A helical minibinder on the loops of a minor tail protein

The surface at stake here is made almost entirely of loops. One long loop carries several acidic residues along with two phenylalanines and a pair of glycines. Beside it lie a short stretch rich in polar residues that ends in a proline, a pair of glutamates next to a tyrosine, and a tyrosine-proline pair. A binder for this surface has to satisfy negative charge, cover exposed aromatic rings and reach backbone that no helix or sheet has tied up.

The target is a minor tail protein, a type of protein found in the tails of bacterial viruses. The binder is a 63-residue minibinder that lays two helices across these loops. Both the structures and the binding effects described below are computed predictions; none of them has been measured.

Target, minor tail protein: MTELDLCEAIKAEIENATASLLLEYEDFDEQGEFKRKSPQVVSGYLPPKRSNEVPDFPHVIVRPSNGVTGDNGYTTCTVKLLIGCFSEEYDGYKNCFLVLDELKRAFMEKGTLARKYRFELPFSWEMFDDQPYPEWVIEVESRWSVYTPQEIPDKGVTGYDIHNEEDI
Starting binder: SRKMREELERLIEAQEKIFMRKLRFLLSSPEITDEAIEEFLAFLKALLIIFERKVKEIIEEYA

Folding the sequences together gives this model.
């Protein structure tokens, strides 16, 4: 539950951060110009597309990858962010970096989402050499931590721990 | 102008994908209405405008 709630918080922050970033998608106006929209932000998975359907670009997919709940009550989670953009320009890959820059700026400026999900470094990305022109993709790894509520801890709460330290 | 040919070939391939996607959408309908055909024809006009503009841009780049 915490990991899915984290992804919803990340989705909301990405929606805010990219709301003014208008990028081309596969539709035309009457002047023969590609129409523009902000990225569609999806938590989880996009539905598969048939050969007669336009792929959902531009987008950012927010997907939990792995995590650890430590015995100290903190949970760390890696959340993948899959950036996809559409452009028939030869340098259209740059649109993916415009999205990436907005995400990085938003997370670093906020530091904490929903008053509990702390953004952690490193923040890393990879653009593979083999790109599916006219679509362009970057994979991003983002790291987050949250304090997970726990029962009253035994250590450090009782005076017996202090007495034991003195005996040793 | 080998590089120009490569760019034109990539553009043609991308434009074919867009065209075929729209054509398959029209043909997947249980009933192809006159309105659907008119919409498809308007799409073709827009796609040709984009293609002509992009071809001119590529040719000018390597002029």
């Amino acid at each position: 539950m915490t990991e899915l709630d984290l992804c919803e918080a990340i989705k909301a922050e990405i929606e805010n951060a990219t709301a003014s970033l208008l990028l081309e998608y596969e539709d035309f106006d009457e002047q023969g110009e590609f129409k523009r929209k902000s990225p569609q932000v999806v938590s989880g998975y996009l539905p598969p597309k048939r050969s007669n359907e336009v792929p959902d670009f531009p987008h950012v997919i927010v997907r939990p990858s792995n995590g650890v709940t430590g015995d100290n009550g903190y949970t760390t989670c890696t959340v993948k962010l899959l950036i996809g953009c559409f452009s028939e320009e030869y340098d259209g890959y740059k649109n993916c970096f415009l999205v990436l820059d907005e995400l990085k700026r938003a997370f670093m400026e906020k530091g904490t989402l929903a008053r509990k999900y702390r953004f952690e470094l490193p923040f890393s990305w990879e653009m593979f050499d083999d790109q599916p022109y006219p679509e362009w993709v970057i994979e991003v790894e983002s790291r987050w931590s949250v304090y997970t509520p726990q029962e009253i801890p035994d250590k450090g709460v009782t005076g017996y721990d202090i007495h034991n330290e003195e005996d040793i | 102008s080998r590089k120009m040919r490569e760019e034109l070939e990539r553009l043609i391939e991308a434009q074919e994908k867009i065209f075929m996607r729209k054509l398959r959408f029209l043909l997947s309908s249980p009933e192809i209405t006159d309105e659907a055909i008119e919409e498809f024809l308007a799409f073709l006009k827009a796609l040709l405008i984009i293609f002509e503009r992009k071809v001119k841009e590529i040719i000018e780049e390597y002029a």

In the starting model, helix 1 of the binder runs past the target's Glu88, Tyr90, Tyr133 and Pro134 at one end and Glu26, Ser51, Asn52 and Pro55 at the other. Binder Arg21 forms a salt bridge with target Glu26, Gln15 hydrogen-bonds to Glu88, and Ser28 hydrogen-bonds to Asn52. Helix 2 covers target Phe28 with Phe43, Ala46, Leu47 and Ile50, while Arg53 pairs with Glu33 and Lys54 with Glu89. This design is the first baseline. Each variant is compared with the baseline of the moment and replaces it only if it is predicted to bind better.

Adding Ser28→His/Ile49→Val to the binder should make binding weaker. In the baseline, Ser28 hydrogen-bonds to the target's Asn52 from helix 1, and Ile49 rests on the target's Gly32 from helix 2. The model of the variant is too uncertain to say what His28 or Val49 touches. Histidine is much bulkier than serine, so crowding near Asn52 is a possible cause, but valine also trims the other contact, and the two effects cannot be separated. The baseline stays as it was.

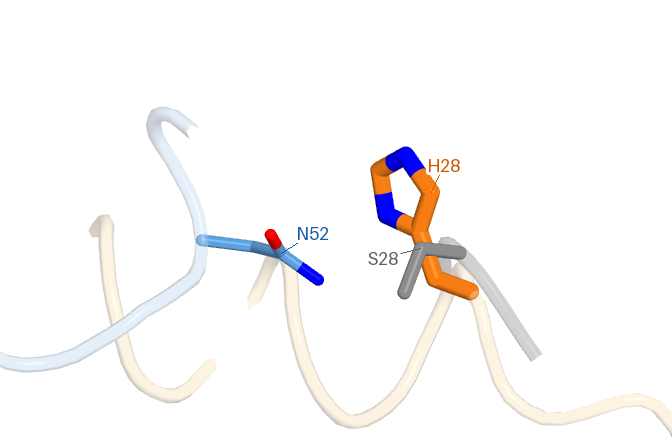
Ser28→His beside the target's Asn52, with the old side chain in gray, the new one in orange and the target in blue. These views use one predicted model apiece and draw its polar contacts as dashes; the discussion ignores those that don't recur across predictions.

In the Glu7→Arg/Arg24→His variant, the predicted interaction with the target is weakened. Glu7 sits near the start of helix 1 against the target's Tyr90, and the mutation reverses its charge. Further along the same helix, the side chain of Arg24 hydrogen-bonds to the backbone of the target's Ser51 and lies against Ser51 and Asn52; histidine is shorter and mostly uncharged. No reliable placement emerges for either new side chain, so the contacts do not explain the loss or say which mutation causes it. Neither is kept.

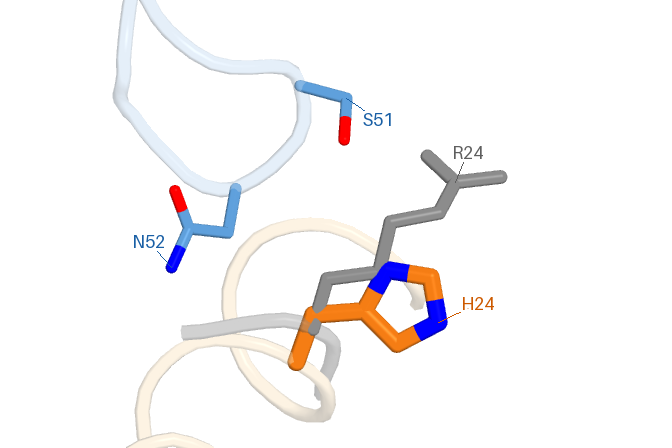
Arg24→His beside the target's Ser51 and Asn52.

The predicted affinity conferred by Ala14→Leu trails that of the baseline. Ala14 is a small residue on helix 1 that touches the target's Tyr133 and Pro134. Leucine offers more nonpolar surface, which might be expected to suit a tyrosine and a proline, yet it also needs more room. The variant's pose is not dependable enough to show where the larger side chain goes. A tight fit in this particular design is a reasonable inference, no more. Alanine remains at position 14.

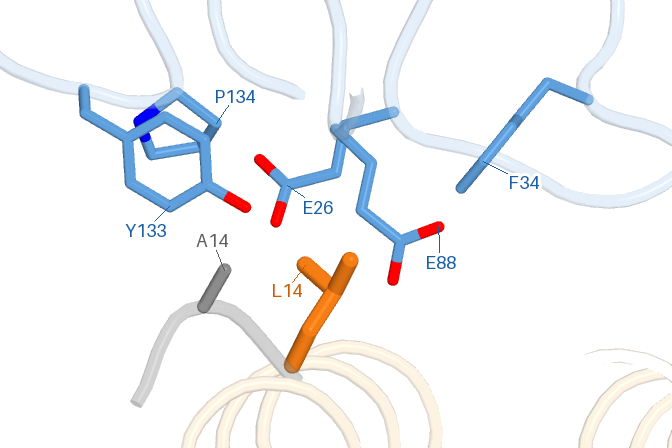
Ala14→Leu, with the target's Glu26, Phe34, Glu88, Tyr133 and Pro134 drawn.

Adding Gln15→Lys/Arg24→Asn to the binder should make binding weaker. Gln15 hydrogen-bonds to the target's Glu88 from the middle of the helix 1 face, and Arg24 holds the Ser51 and Asn52 stretch. On charge alone, a lysine opposite a glutamate looks attractive. The prediction does not bear that out for this pair of mutations, and the modelled interface is too unsettled to show whether Lys15 reaches Glu88 at all. Asparagine at position 24 is shorter than arginine and has no charge, so it may share the blame. Both original residues stay.

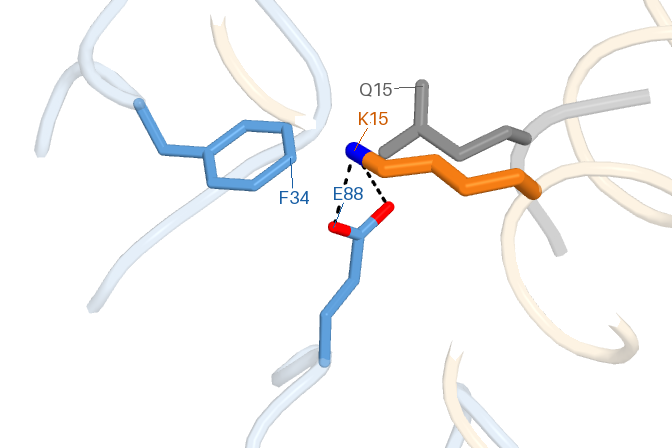
Gln15→Lys near the target's Glu88 and Phe34.

In the Glu7→Pro/Ile18→Val variant, the predicted interaction with the target is weakened. Glu7 lies against the target's Tyr90, and Ile18 lies against Glu26, both from helix 1. Proline cannot supply the backbone hydrogen bond that a helix normally uses, so a disturbed helix is a plausible reason for the loss. Valine is only slightly smaller than isoleucine, but its own effect is hidden behind the proline. The new contacts cannot be read with confidence, and the baseline is unchanged.

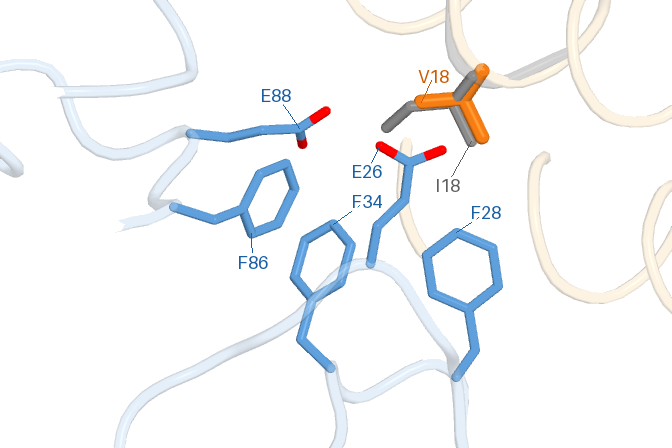
Ile18→Val laid onto the earlier design's pose, near the target's Glu26, Phe28, Phe34, Phe86 and Glu88.

The predicted affinity conferred by Arg21→His trails that of the baseline. This is a single mutation, so the loss belongs to position 21. Arg21 on helix 1 makes a salt bridge with the target's Glu26 and also lies along Pro55. Histidine is shorter and usually carries little positive charge at neutral pH. A weaker partner for Glu26 is the likely reason, though the model gives no trustworthy view of His21. Arginine is retained.

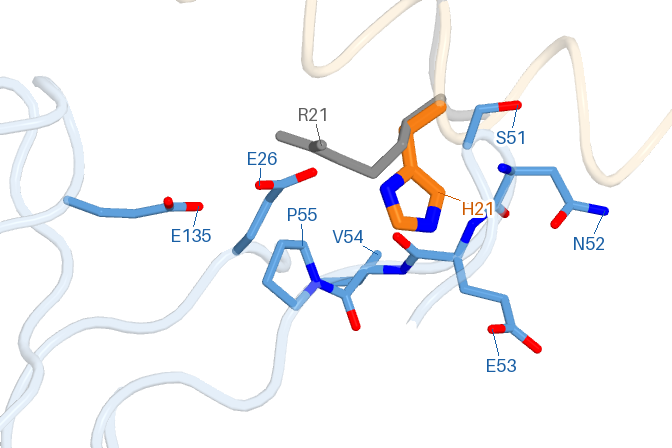
Arg21→His laid onto the earlier design's pose, with the target's Glu26, Ser51, Asn52, Glu53, Val54, Pro55 and Glu135 drawn.

Adding Gln15→Ser/Leu47→Met to the binder should make binding weaker. Gln15 supplies the hydrogen bond to the target's Glu88, while Leu47 on helix 2 covers the ring of Phe28. Serine is still polar but much shorter than glutamine, so it may fail to reach Glu88. Methionine is nonpolar like leucine, only more flexible. Once again the variant lacks a clear modelled interface, and the two mutations cannot be told apart. The baseline keeps Gln15 and Leu47.

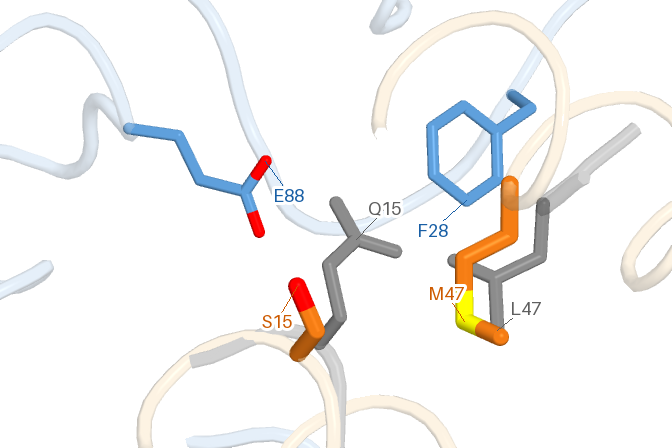
Gln15→Ser and Leu47→Met near the target's Glu88 and Phe28.

In the Ile12→Thr/Lys17→Met variant, the predicted interaction with the target is strengthened. Neither position does much at the baseline interface: Ile12 has no lasting contact with the target, and Lys17 only grazes Tyr133. After the change, neither Thr12 nor Met17 holds a steady contact. The visible gain is elsewhere, where the side chain of Arg21 now hydrogen-bonds to the backbone of the target's Glu53. How two mutations on helix 1 would bring that about is not evident from the contacts, and the improvement belongs to the pair. Thr12 and Met17 are carried forward together into a new baseline.

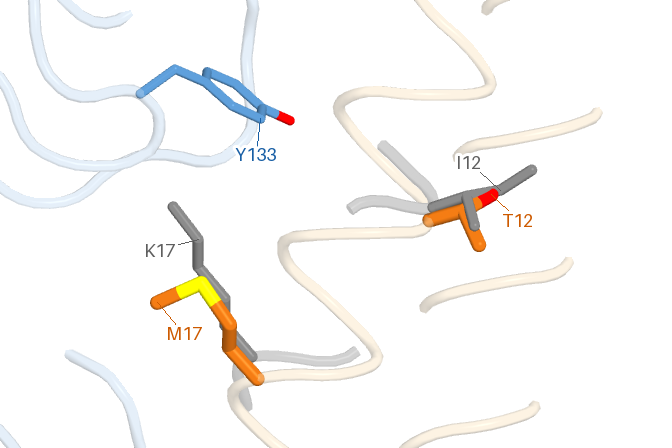
Ile12→Thr and Lys17→Met, with the target's Tyr133 drawn.

The predicted affinity conferred by Ile50→His exceeds that of the baseline by a wide margin. Ile50, on helix 2, lies against the target's Phe28, Gly32 and Phe34. His50 keeps all three contacts and adds two hydrogen bonds from its side chain, one to the backbone of Gly32 and one to Glu88. A flat aromatic ring that is also polar can serve both kinds of neighbor, which probably accounts for much of the gain. Nearby, Ala14 now touches Glu88, Met17 reaches Pro134 and Ile18 reaches Phe34, while Arg24 lets go of Ser51. His50 joins the baseline.

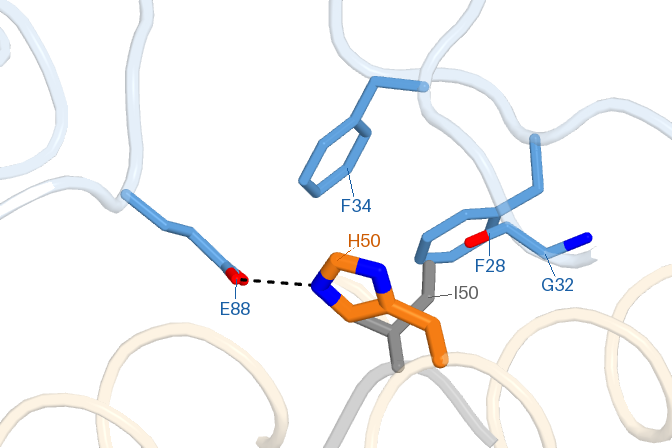
Ile50→His among the target's Phe28, Gly32, Phe34 and Glu88.

Adding Leu11→Gln/Leu47→Ile to the binder should make binding no different. Leu11 on helix 1 has only marginal contact with the target's Glu88 and Tyr133, and Gln11 gains a hydrogen bond to Glu88. At position 47, isoleucine still covers Phe28, as one nonpolar side chain of the same size replacing another. Against the new hydrogen bond, Ala14 loses its contacts with Glu88 and Tyr133, while Arg24 regains Ser51. These changes may roughly cancel. Since there is no predicted advantage, Leu11 and Leu47 stay in the baseline.

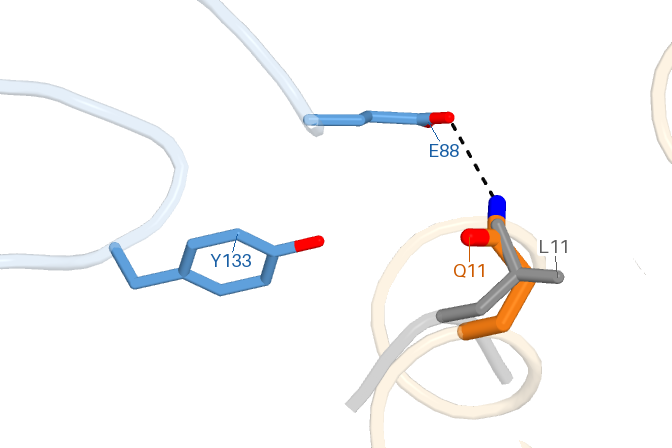
Leu11→Gln near the target's Glu88 and Tyr133.

In the Ile18→Leu variant, the predicted interaction with the target is weakened. Ile18 sits on helix 1 between the target's Glu26 and Phe34. Leucine has the same atoms arranged with a different branching, and in the model it touches Glu26, Phe34 and Phe28 as well. One more contact therefore comes with worse predicted binding. The contacts do not explain this, and the case is a useful warning against judging a mutation by how many neighbors it has. Isoleucine stays.

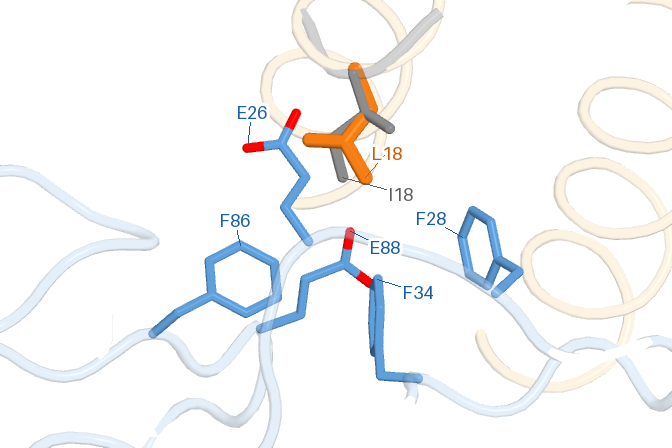
Ile18→Leu near the target's Glu26, Phe28, Phe34, Phe86 and Glu88.

The predicted affinity conferred by Arg24→Leu/His50→Ile trails that of the baseline by a wide margin. Ile50 still lies against the target's Phe28, Gly32 and Phe34, but both hydrogen bonds made by His50, to the backbone of Gly32 and to Glu88, are gone. Leu24 covers Ser51 and Asn52, where Arg24 touched only Asn52. Elsewhere Leu11 picks up Glu88, Met17 loses Pro134, and Arg21 no longer lies against Glu26. Losing the polar half of the histidine's role is the likeliest main cause, because the opposite mutation at position 50, made alone, gave a large predicted gain. The share due to Leu24 is unknown. Arg24 and His50 remain.

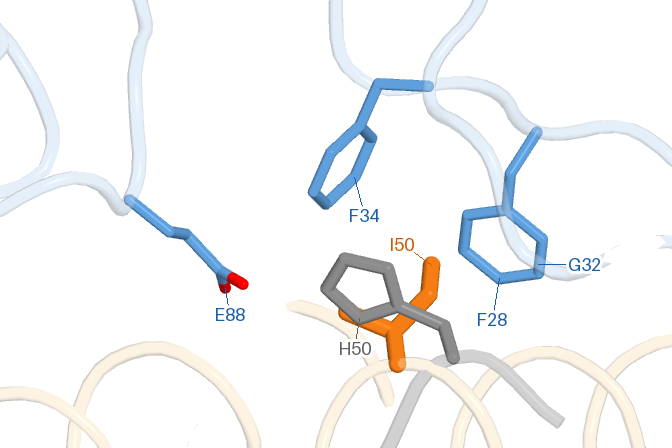
His50→Ile among the target's Phe28, Gly32, Phe34 and Glu88.

Adding Ala14→Leu/Arg24→Asn to the binder should make binding tighter. Ala14 touches the target's Glu88, Tyr133 and Pro134; Leu14 keeps Glu88 and Pro134 but gives up Tyr133. Arg24 lies against Asn52, and Asn24 scarcely meets it. The hydrogen bond from Arg21 to the backbone of Glu53 also disappears. On paper this looks like a net loss, so the contacts do not explain the predicted gain. Ala14→Leu alone was unfavorable in the starting design, but positions 12, 17 and 50 have changed since then, and Asn24 now accompanies it. Either difference could matter. Leu14 and Asn24 enter the baseline as a pair.

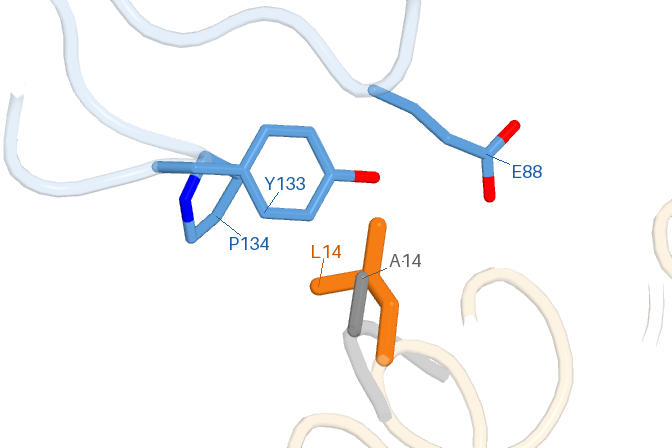
Ala14→Leu near the target's Glu88, Tyr133 and Pro134.

In the Ile18→Met/Phe51→Tyr variant, the predicted interaction with the target is preserved. Met18 keeps the contacts of Ile18 with the target's Glu26 and Phe34 and adds Phe28, as a long, flexible nonpolar side chain can. Phe51 on helix 2 has no steady contact with the target, and neither does Tyr51. Arg21 stops lying against Glu26, which may offset what Met18 picks up. With no predicted improvement, neither mutation is adopted.

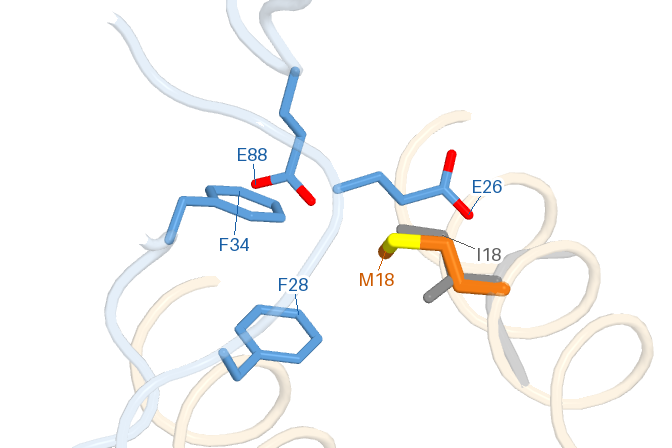
Ile18→Met near the target's Glu26, Phe28, Phe34 and Glu88.

The predicted affinity conferred by Phe25→Ser/Leu47→Lys trails that of the baseline. Phe25 on helix 1 only skims the target's Asn52, and Ser25 does not hold it at all. Lys47 still lies against Phe28, but neighboring Ala46 loses its own contact with that ring. Both mutations replace a nonpolar side chain with a polar one, and poorer nonpolar cover is a plausible reason for the loss. Which of the two matters more is not resolved. Phe25 and Leu47 stay.

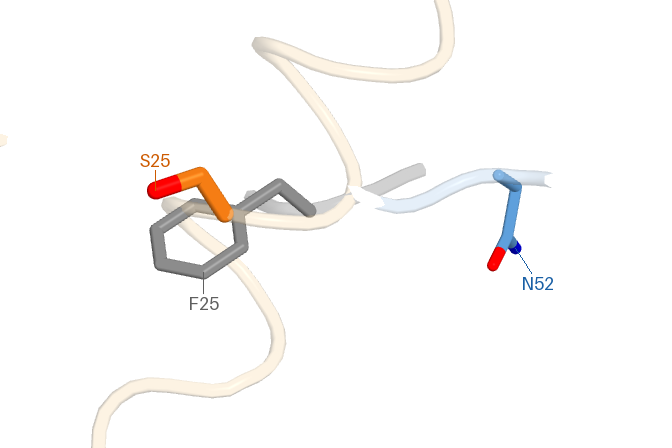
Phe25→Ser near the target's Asn52.

Adding Phe51→Tyr to the binder should make binding no different. Here the mutation stands alone. Position 51 has no steady contact with the target before or after, so an added hydroxyl has nothing on the target to engage. The result also helps with the earlier pair: if Tyr51 is neutral by itself, Met18 was probably close to neutral too. Phe51 is kept.

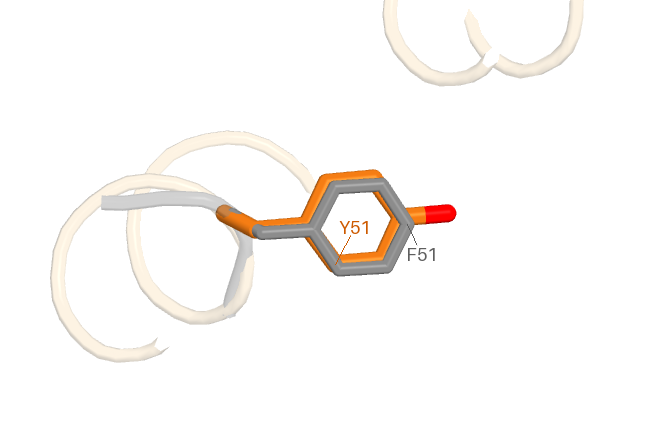
Phe51→Tyr on helix 2, with no target residue close enough to be drawn.

In the Arg21→Asn/Ser28→Thr variant, the predicted interaction with the target is weakened. Arg21 pairs with the target's Glu26 and lies along Asn52, Glu53, Val54 and Pro55. Asn21 keeps a hydrogen bond to Glu26 but loses the salt bridge and all that coverage. Thr28 loses the hydrogen bond that Ser28 made to Asn52. There is compensation: Arg10 hydrogen-bonds to Tyr90, although it leaves Tyr133, Ile18 reaches Phe28, and Lys22 forms a salt bridge with Asp27. It appears not to be enough. The shorter, uncharged Asn21 is a likely contributor, in line with the loss seen for histidine there. Arg21 and Ser28 remain.

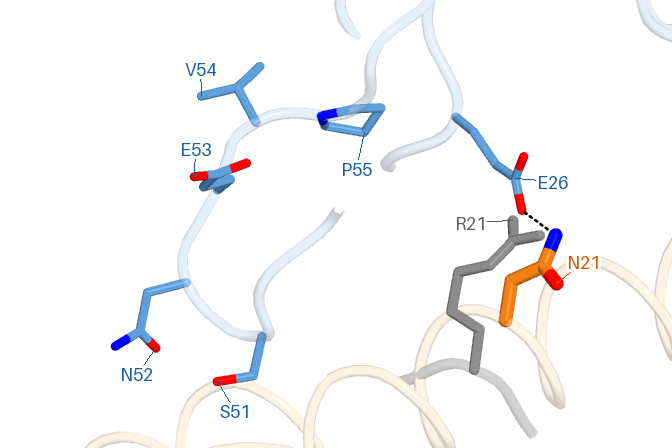
Arg21→Asn near the target's Glu26, Ser51, Asn52, Glu53, Val54 and Pro55.

The predicted affinity conferred by Ile18→Met/His50→Asn trails that of the baseline by a wide margin. Asn50 keeps the hydrogen bond to the backbone of the target's Gly32 and still touches Phe28 and Gly32, but it loses Phe34 and the hydrogen bond to Glu88. Gln15 also releases Glu88, Met17 leaves Pro134, and Arg21 no longer lies against Glu26. Met18 again touches Glu26, Phe28 and Phe34. As methionine at 18 looked nearly neutral before, the smaller, non-aromatic Asn50 is the more likely source of the loss. His50 and Ile18 are retained.

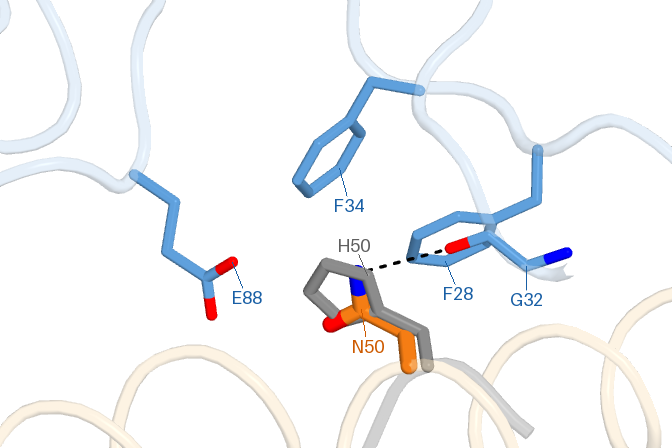
His50→Asn among the target's Phe28, Gly32, Phe34 and Glu88.

Adding Phe43→Met/Leu47→Ala to the binder should make binding weaker. Both residues cover the target's Phe28 from helix 2. Met43 loses that contact, while Ala47 retains one with a much smaller side chain. Ala46 also drops away from Phe28, and Gln15 loses its hydrogen bond to Glu88. Ile18 gains Phe28, which does not make up the difference. Thinner nonpolar cover over the phenylalanine is the probable reason, shared between the two mutations in unknown proportion. Phe43 and Leu47 stay.

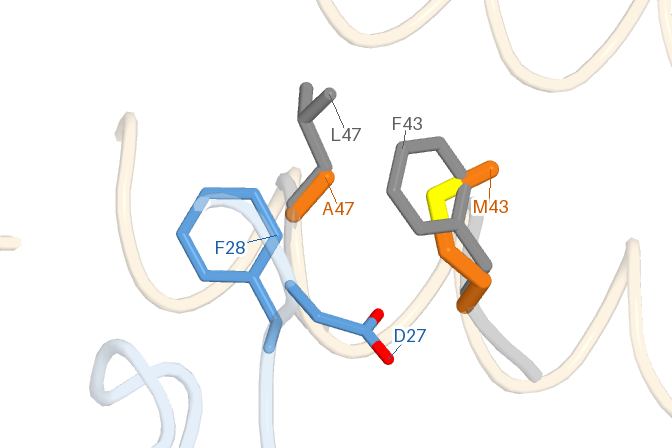
Phe43→Met and Leu47→Ala near the target's Asp27 and Phe28.

The best design overall is therefore the baseline that carries Ile12→Thr, Ala14→Leu, Lys17→Met, Arg24→Asn and Ile50→His. It is predicted to bind far better than the starting binder, and its modelled interface is well defined.

Best binder: SRKMREELERLTELQEMIFMRKLNFLLSSPEITDEAIEEFLAFLKALLIHFERKVKEIIEEYA

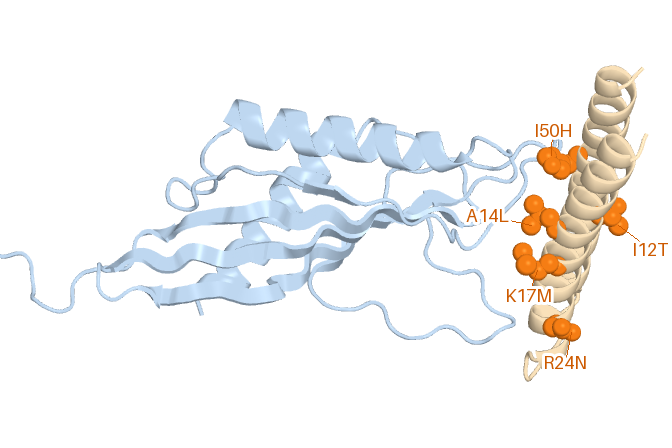
The whole complex, with the target in pale blue, the binder in pale orange and the side chains that differ from the start shown as orange spheres.

What this target wants, as far as the predictions go, is a binder that combines nonpolar cover with well-placed polar groups. Position 50 carries the clearest lesson. The predictions favor histidine, which meets the target's Phe28 and Phe34 while hydrogen-bonding to Glu88 and the backbone of Gly32. Isoleucine keeps the nonpolar contacts without the hydrogen bonds, and asparagine keeps only part of each; both are best avoided.

Position 21 favors arginine, long and positively charged, to pair with Glu26 and lie along the stretch from Asn52 to Pro55. Histidine alone weakens predicted binding, and asparagine does so in a pair. At position 18 the predictions favor isoleucine over leucine, with methionine apparently tolerated. Around Phe28, positions 43 and 47 favor substantial nonpolar side chains. Isoleucine at 47 seems acceptable, while methionine, lysine and alanine there, and methionine at 43, all appear in weaker pairs.

Glutamine at 15 and serine at 28 are worth keeping for their hydrogen bonds to Glu88 and Asn52, though every replacement tried there came with a second mutation. Arg53 and Lys54 form salt bridges with Glu33 and Glu89 in the best model; they were never varied, so their importance is inferred from contacts alone.

Positions 14 and 24 call for caution. Leucine and asparagine are favored there together, in a design that already has Thr12, Met17 and His50, yet leucine alone was unfavorable in the starting design. Such a mutation merits another look once its surroundings change. Finally, position 51 faces no part of the target, and changing it there offers little predicted benefit.